# Nanobody variants against flagellar assembly factor FliW

The target is flagellar assembly factor FliW from Bacillota.

Target sequence: MIVETRRFGSLEIEEKDIIFIVGGMLGFEDKNKYILLDHDQETPFKWLQSIQDPELAFVVMEPFIFYPDYEFDLPEEDVRVLGLAKPEQARVFTVLVVPEDVKKITANLKAPIVINLSNKKGKQVILTDDRYPVKYPLFQAEQGQGGL

Starting nanobody, numbered sequentially along the chain: QVQLQESGGGLVQPGGSLRLSCAASGYTFSLYDMSWVRQAPGEGREWVSYISWNGGTKYYADSVKGRFTIARDNVKNTLYLLMDSLKSDDTAVYYCARNPLRLGRHPKIDNIDVWGQGTQVTVSS

This is the structural model for those sequences.
Amino acid sequence: MIVETRRFGSLEIEEKDIIFIVGGMLGFEDKNKYILLDHDQETPFKWLQSIQDPELAFVVMEPFIFYPDYEFDLPEEDVRVLGLAKPEQARVFTVLVVPEDVKKITANLKAPIVINLSNKKGKQVILTDDRYPVKYPLFQAEQGQGGL
Amino acid sequence: QVQLQESGGGLVQPGGSLRLSCAASGYTFSLYDMSWVRQAPGEGREWVSYISWNGGTKYYADSVKGRFTIARDNVKNTLYLLMDSLKSDDTAVYYCARNPLRLGRHPKIDNIDVWGQGTQVTVSS
């Protein structure tokens, strides 16, 4: 199928690659169908591009790359919604905010996206753990481990 | 709904052996890490052993290491504890326990979200 995007123009995609975000993304709950696109081969960044709105895309990244100890429990309700059968099916992304000065890039550790790779269902989960801020700096000079 | 039912407890002499079983139902057993926890008379609960969802990782409390073996059968939805060389201080109620699904690099083996009813193990001369 053909999908229009502002950043990438017309893309030919397969229905099997469409990710359904249950309940949509925070602030965009009326859009629930996305595709993951590589930013480029040399960065871990990806685009979570809406197939319903050409203007809507998020820059995302696996949090374990920059926060190796990132962890959370997935409640039974979310396990059922995502249809998980094995832990290996779950993949975790965080939304990045990319300002003009790329040294000030931040990640939303409070609201990760969990995607079941086998059925392409995803959900943005809001964590209650005080360790995880909405704006975690990726590149800022070290201020201490865990932001201390 | 989610249920864990232990069996195989009983009275045994010191140096003897028992095999505990835990039948799991109401959830996808193979998705979750599992543990055994025990409670001796008049004491708090003591973590005994842990096994990962696929059986690839196992941990034991120092008090049982080398004597107890944890195993699981994901086809039969059953968790096991093989207890060898039993001592009087192994006397306790043994609980089958489910660890919550944790996403991340380090499992949290002492975190429990579902408990069984328990089975009594008594080691006496």
């Amino acid at each position: 199928m053909i999908v229009e995007t502002r950043r990438f123009g017309s893309l030919e995609i397969e229905e099997k690659d469409i990710i359904f975000i249950v309940g949509g993304m925070l602030g965009f709950e009326d859009k629930n169908k996305y595709i993951l696109l590589d930013h480029d081969q040399e960065t871990p960044f990806k685009w979570l591009q809406s197939i319903q709105d050409p203007e809507l895309a998020f820059v995302v990244m696996e949090p374990f790359i920059f926060y190796p100890d990132y962890e959370f429990d997935l409640p039974e309700e979310d396990v059922r919604v995502l249809g998980l059968a094995k832990p290996e099916q779950a993949r975790v992304f965080t939304v990045l905010v990319v300002p003009e000065d790329v040294k000030k890039i931040t990640a939303n550790l409070k609201a990760p996206i969990v995607i079941n790779l086998s059925n392409k269902k995803g959900k943005q989960v809001i964590l209650t753990d005080d360790r995880y801020p909405v704006k975690y700096p990726l590149f800022q000079a070290e201020q201490g481990q865990g932001g201390l | 709904q989610v249920q864990l039912q232990e069996s195989g407890g009983g009275l045994v002499q010191p140096g003897g052996s028992l095999r505990l079983s835990c039948a799991a139902s109401g959830y996808t057993f193979s998705l979750y890490d599992m543990s055994w926890v025990r409670q001796a008379p008049g004491e708090g609960r003591e973590w005994v052993s842990y096994i990962s969802w696929n059986g690839g990782t196992k941990y034991y409390a120092d008090s049982v290491k080398g004597r107890f073996t944890i195993a699981r059968d994901n086809v039969k939805n059953t968790l096991y504890l093989l207890m060898d060389s039993l001592k009087s201080d192994d006397t306790a109620v043994y609980y089958c326990a489910r660890n919550p699904l944790r996403l991340g690099r380090h499992p949290k083996i002492d975190n429990i979200d579902v408990w069984g009813q328990g089975t009594q193990v008594t080691v006496s001369s």

All structures here are computer models, and all binding effects are predicted from them rather than measured.

## Step 1: L101M and R105Y

Both mutations are in the nanobody's CDR3, where L101 pairs its backbone with target L74 and rests against L74 and P87, while R105 lies on target P68. The pair weakens predicted binding. M101 keeps its predecessor's contacts and adds target V79, but Y105 only grazes target P68 and Y70. Either mutation could be responsible, and the starting design remains the incumbent.

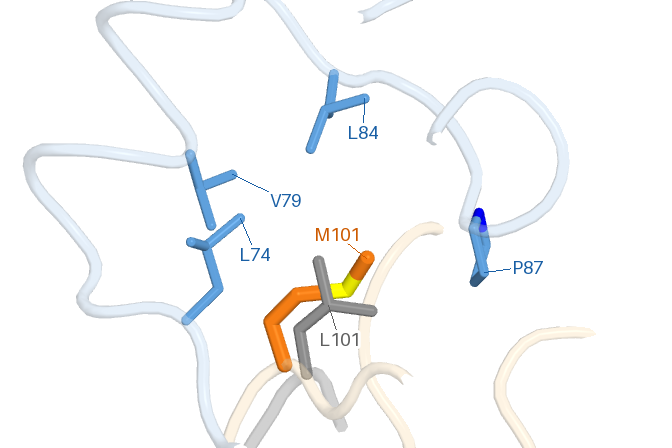
L101M, with the old side chain gray, the new one orange, and target L74, V79, L84 and P87 blue. These views use one predicted model apiece and draw its polar contacts as dashes; only those that persist from model to model count as bonds in the text.

## Step 2: G104F

Binder G104, in CDR3, just brushes target F64, Y70 and E71. The variant's affinity is estimated to be far lower than the incumbent's. No reliable bound arrangement emerges, probably because the loop has no room for a ring here or needs glycine's backbone freedom.

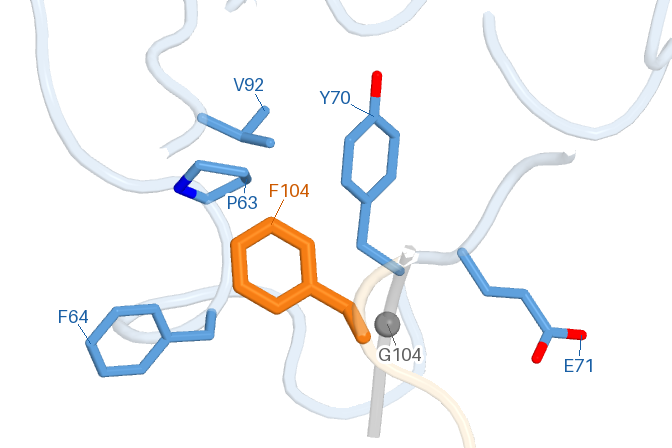
G104F near target F64, Y70 and E71.

## Step 3: R105P

Binder R105, lying against target P68, now changes alone. In the models, R105P appears to boost binding, and it joins the incumbent. The proline sits against target D69 instead. Its restricted backbone may help hold CDR3 in the bound shape.

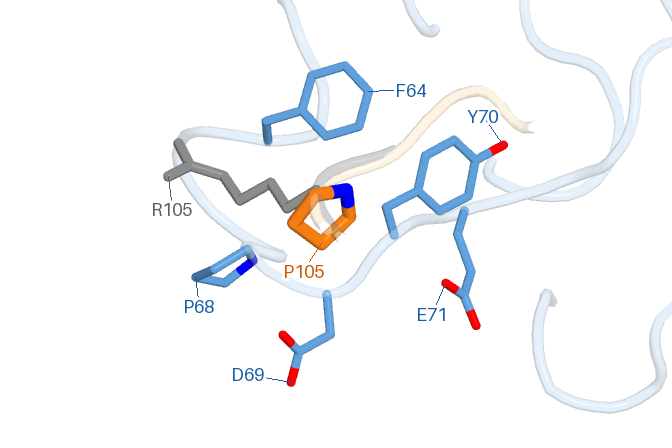
R105P beside target P68, D69 and Y70.

## Step 4: R102V

In CDR3, R102 lies along target E71 and forms salt bridges with E71 and D73. Valine weakens predicted binding. It only skims target E71, F72 and D73, so the likely cost is losing a long, positive side chain that reaches those carboxylates.

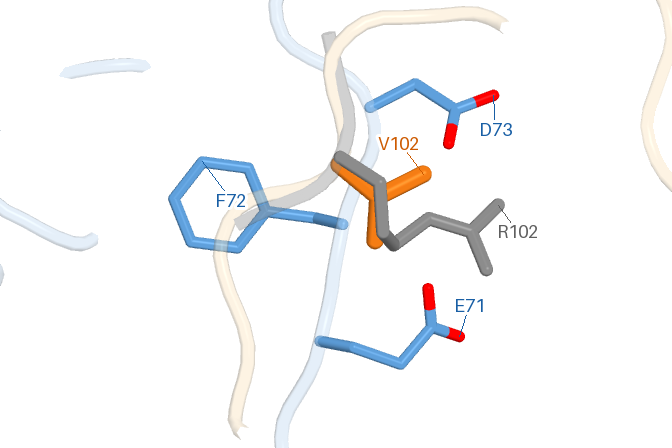
R102V with target E71, F72 and D73.

## Step 5: P100K and L103T

Binder P100 rests on target D73. Further along CDR3, L103 makes a backbone hydrogen bond with target F72 and nestles among F72, A90, V92 and V114. Estimated affinity falls far below the incumbent's, and the model cannot place the nanobody with confidence. Threonine is probably too small and polar for that hydrophobic pocket, though losing the proline may also matter.

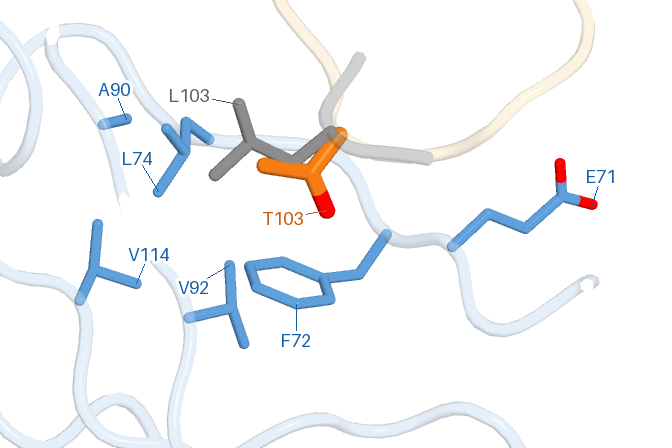
L103T among target F72, A90, V92 and V114.

## Step 6: L31I and P107I

L31, in CDR1, covers target L84, A85, K86 and P87, while P107, in CDR3, has no lasting contact. Together the mutations appear to boost modelled binding, and both carry forward. I31 covers the same stretch, and I107 still has no steady partner. Elsewhere, binder H106 gains contact with target D69 and a hydrogen bond to E71, while binder L101 loses target P87. Replacing the proline may let neighbouring H106 settle, but the two mutations cannot be separated.

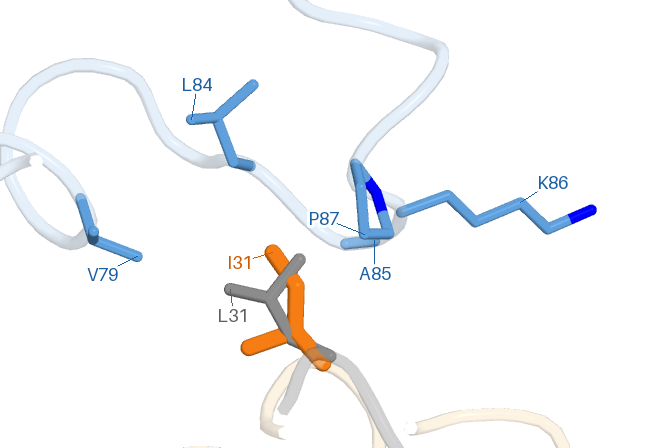
L31I against target L84, A85, K86 and P87.

## Step 7: L103E and H106E

Binder L103 occupies the target's F72 pocket, and binder H106 engages target D69 and E71. The double mutation greatly weakens predicted binding. No dependable pose results, and both changes are suspect: one would bury a charge among hydrophobic groups, and the other would set an acid beside two more.

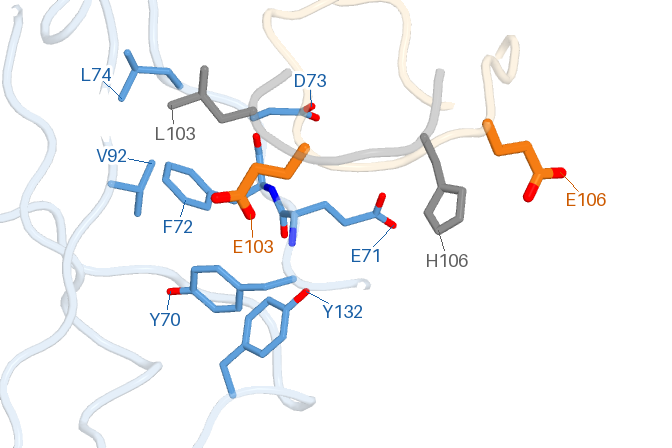
L103E and H106E laid onto the incumbent's pose, near target E71, F72 and V92.

## Step 8: Y32V and L103V

In CDR1, Y32 hydrogen-bonds to target E76 and leans on V79, while in CDR3, L103 touches target F72, A90 and V114. This variant's affinity is estimated to be much lower than the incumbent's. V32 loses its hold on the target. V103 keeps the backbone bond and contact with target F72 but no longer reaches A90 or V114. Binder Y27 picks up target E76, and binder W53 loses target E88. An underfilled pocket and the missing tyrosine plausibly both contribute.

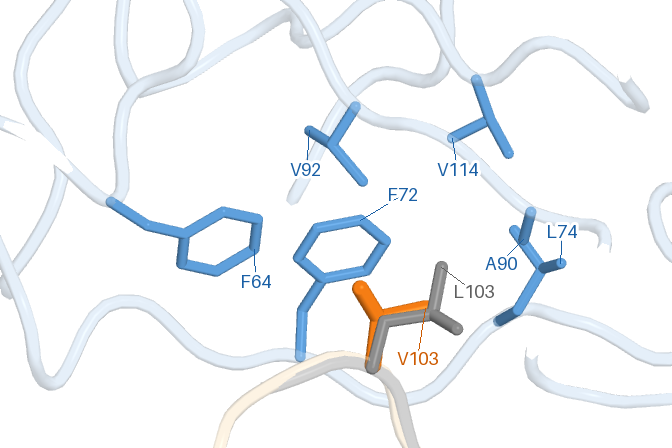
L103V with target F72, A90, V92 and V114.

## Step 9: R98L

At the base of CDR3, R98 forms a salt bridge with target E76. By prediction, R98L appears to compromise binding. Leucine finds no steady partner, and binder Y32 also loses its hydrogen bond to target E76. Binder Y27, I31 and L101 gain contacts with target R80, V79 and P87 respectively, but these apparently cannot replace the polar interactions.

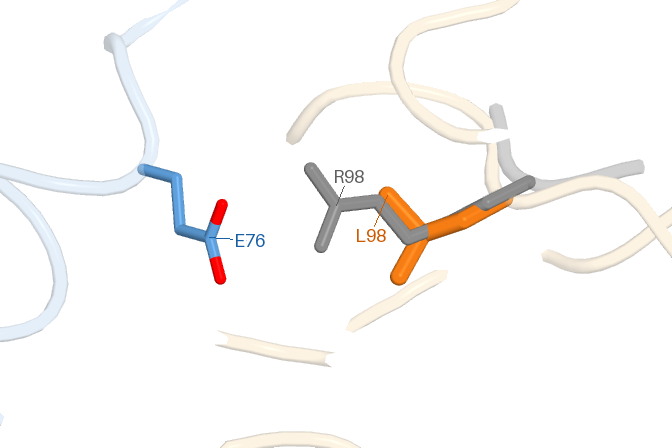
R98L opposite target E76.

## Step 10: R102Y

Tyrosine replaces binder R102, the charged partner of target E71 and D73. The mutation sharply weakens computed binding and leaves the pose uncertain. Like valine, tyrosine cannot form the salt bridges, and its rigid bulk may explain the heavier penalty.

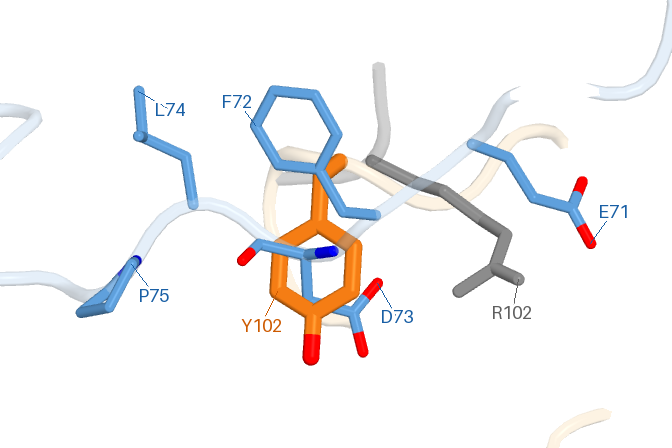
R102Y laid onto the incumbent's pose, beside target E71, F72 and D73.

## Step 11: R102H

The same binder arginine, bridging target E71 and D73, becomes histidine. Affinity is estimated to be far below the incumbent's, and no convincing complex emerges. Histidine is shorter and mostly uncharged at neutral pH. All three replacements suggest a need for positive charge and reach, with rings especially hard to accommodate.

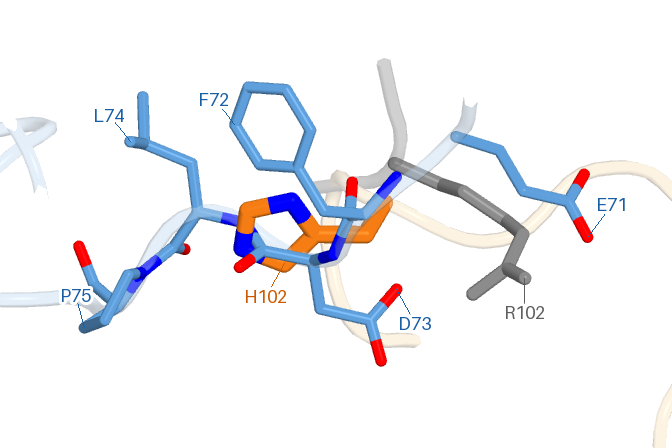
R102H laid onto the incumbent's pose, near target E71, F72 and D73.

## Step 12: G26W and K108S

The backbone of G26, in CDR1, hydrogen-bonds to target R80, and K108, in CDR3, grazes target E71. The pair appears to boost predicted binding, and both mutations enter the incumbent. W26 has no persistent contact, and S108 only brushes target D73. Binder L101 regains target P87, and binder R102 is no longer close to the like charge of target R131, although binder Y32 loses its bond to target E76. Less repulsion may help, but the mutated residues' own contacts do not explain the gain.

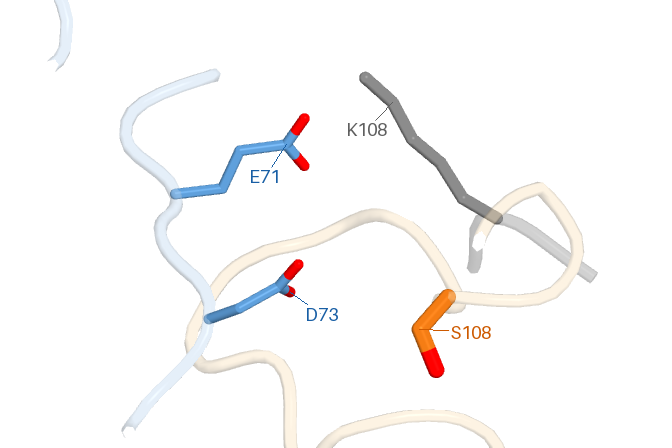
K108S near target E71 and D73.

## Step 13: H106V

Binder H106 lies against target D69 and E71 and hydrogen-bonds to E71. H106V strongly weakens predicted binding. Valine retains only a glancing touch on target E71, although binder L101 gains contact with target L74. This acidic patch seems to need a polar partner that can reach it.

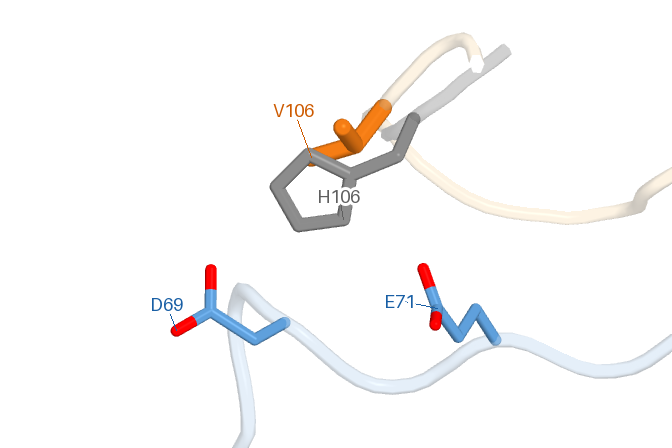
H106V beside target D69 and E71.

## Step 14: K58T

K58, in CDR2, makes no regular contact with FliW. The variant's estimated affinity is close to the incumbent's, and the mutation is not kept. Threonine makes none either, as one would expect of a position outside the interface.

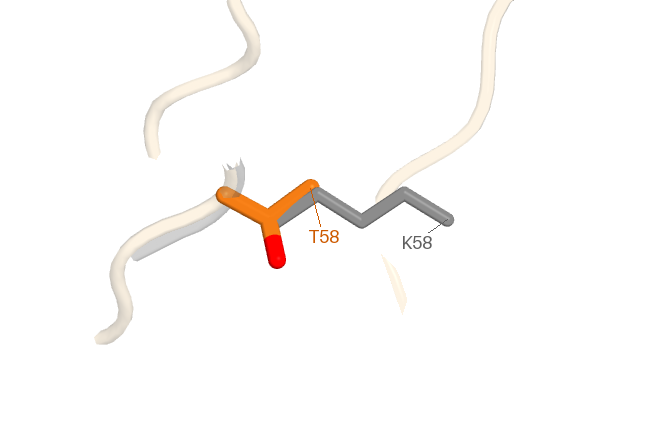
K58T, with no target residue close enough to draw.

## Step 15: S30Y and L103V

S30, in CDR1, lightly touches target A85, and binder L103 fills the pocket of target F72, A90, V92 and V114. In the models, the pair appears to compromise binding severely. Y30 rests on target A85 and hydrogen-bonds to the L84 backbone, but V103 holds only target F72. Binder W26 and Y32 gain target E76, while binder W53 loses target E88 and binder L101 loses target V79 and P87. As in step 8, the underfilled pocket is a likely cause, though L103V is not isolated in either.

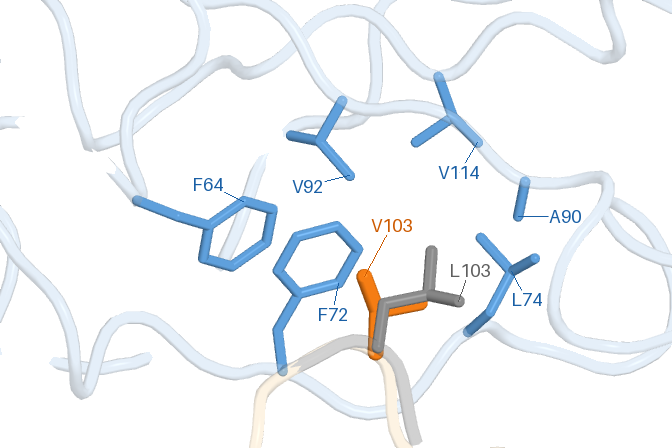
L103V among target F72, A90, V92 and V114.

## Step 16: W26G and L103M

Binder W26, which has no steady contact, reverts to glycine, and methionine replaces binder L103 in the target's F72 pocket. The combination appears neutral for predicted binding, so the incumbent stands. M103 keeps the backbone bond and touches target F72, A90 and V92, though not V114. G26 grazes target R80, and binder Y32 recovers its hydrogen bond to target E76. Unless opposing effects cancel, methionine fills the pocket adequately and the tryptophan adds little.

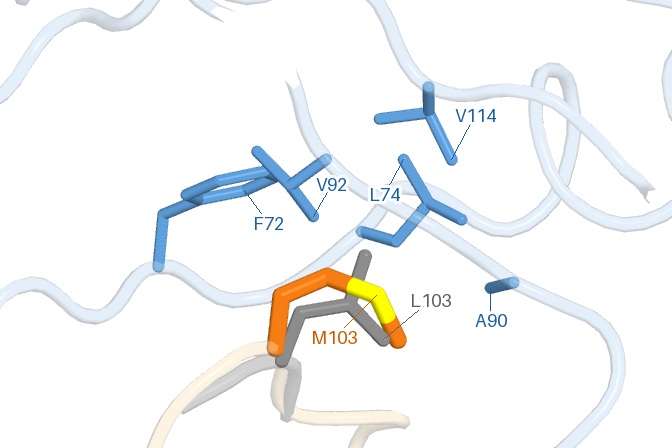
L103M with target F72, A90, V92 and V114.

## What FliW wants from a binder

The best design is the incumbent from step 12, carrying G26W, L31I, R105P, P107I and K108S. It is predicted to bind far better than the start, with a confidently modelled interface.

Final sequence: QVQLQESGGGLVQPGGSLRLSCAASWYTFSIYDMSWVRQAPGEGREWVSYISWNGGTKYYADSVKGRFTIARDNVKNTLYLLMDSLKSDDTAVYYCARNPLRLGPHISIDNIDVWGQGTQVTVSS

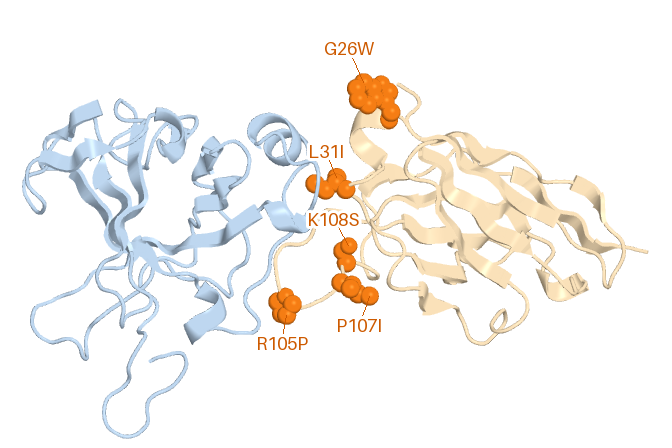
The final complex, with FliW pale blue, the nanobody pale orange and side chains that differ from the start as orange spheres.

The predictions favor a CDR3 whose backbone pairs with target L74 and F72 through binder L101 and L103. Position 103 needs a hydrophobic side chain long enough to reach into the pocket of target F72, A90, V92 and V114, with leucine suitable and methionine apparently tolerated. Binder I31 and W53 add packing around target P87.

The target's acidic residues call for charged or polar partners: binder R98 for target E76, binder R102 for target E71 and D73, and binder H106 for target E71. Within the loop, the models prefer glycine at 104 and proline at 105, while position 58 in CDR2 seems to matter little.

The predictions argue against removing either arginine, especially for a ring at 102, and against a bulky residue at 104 or valine at 106. Short, polar or acidic side chains at 103 also look unfavorable, although that evidence comes entirely from paired mutations.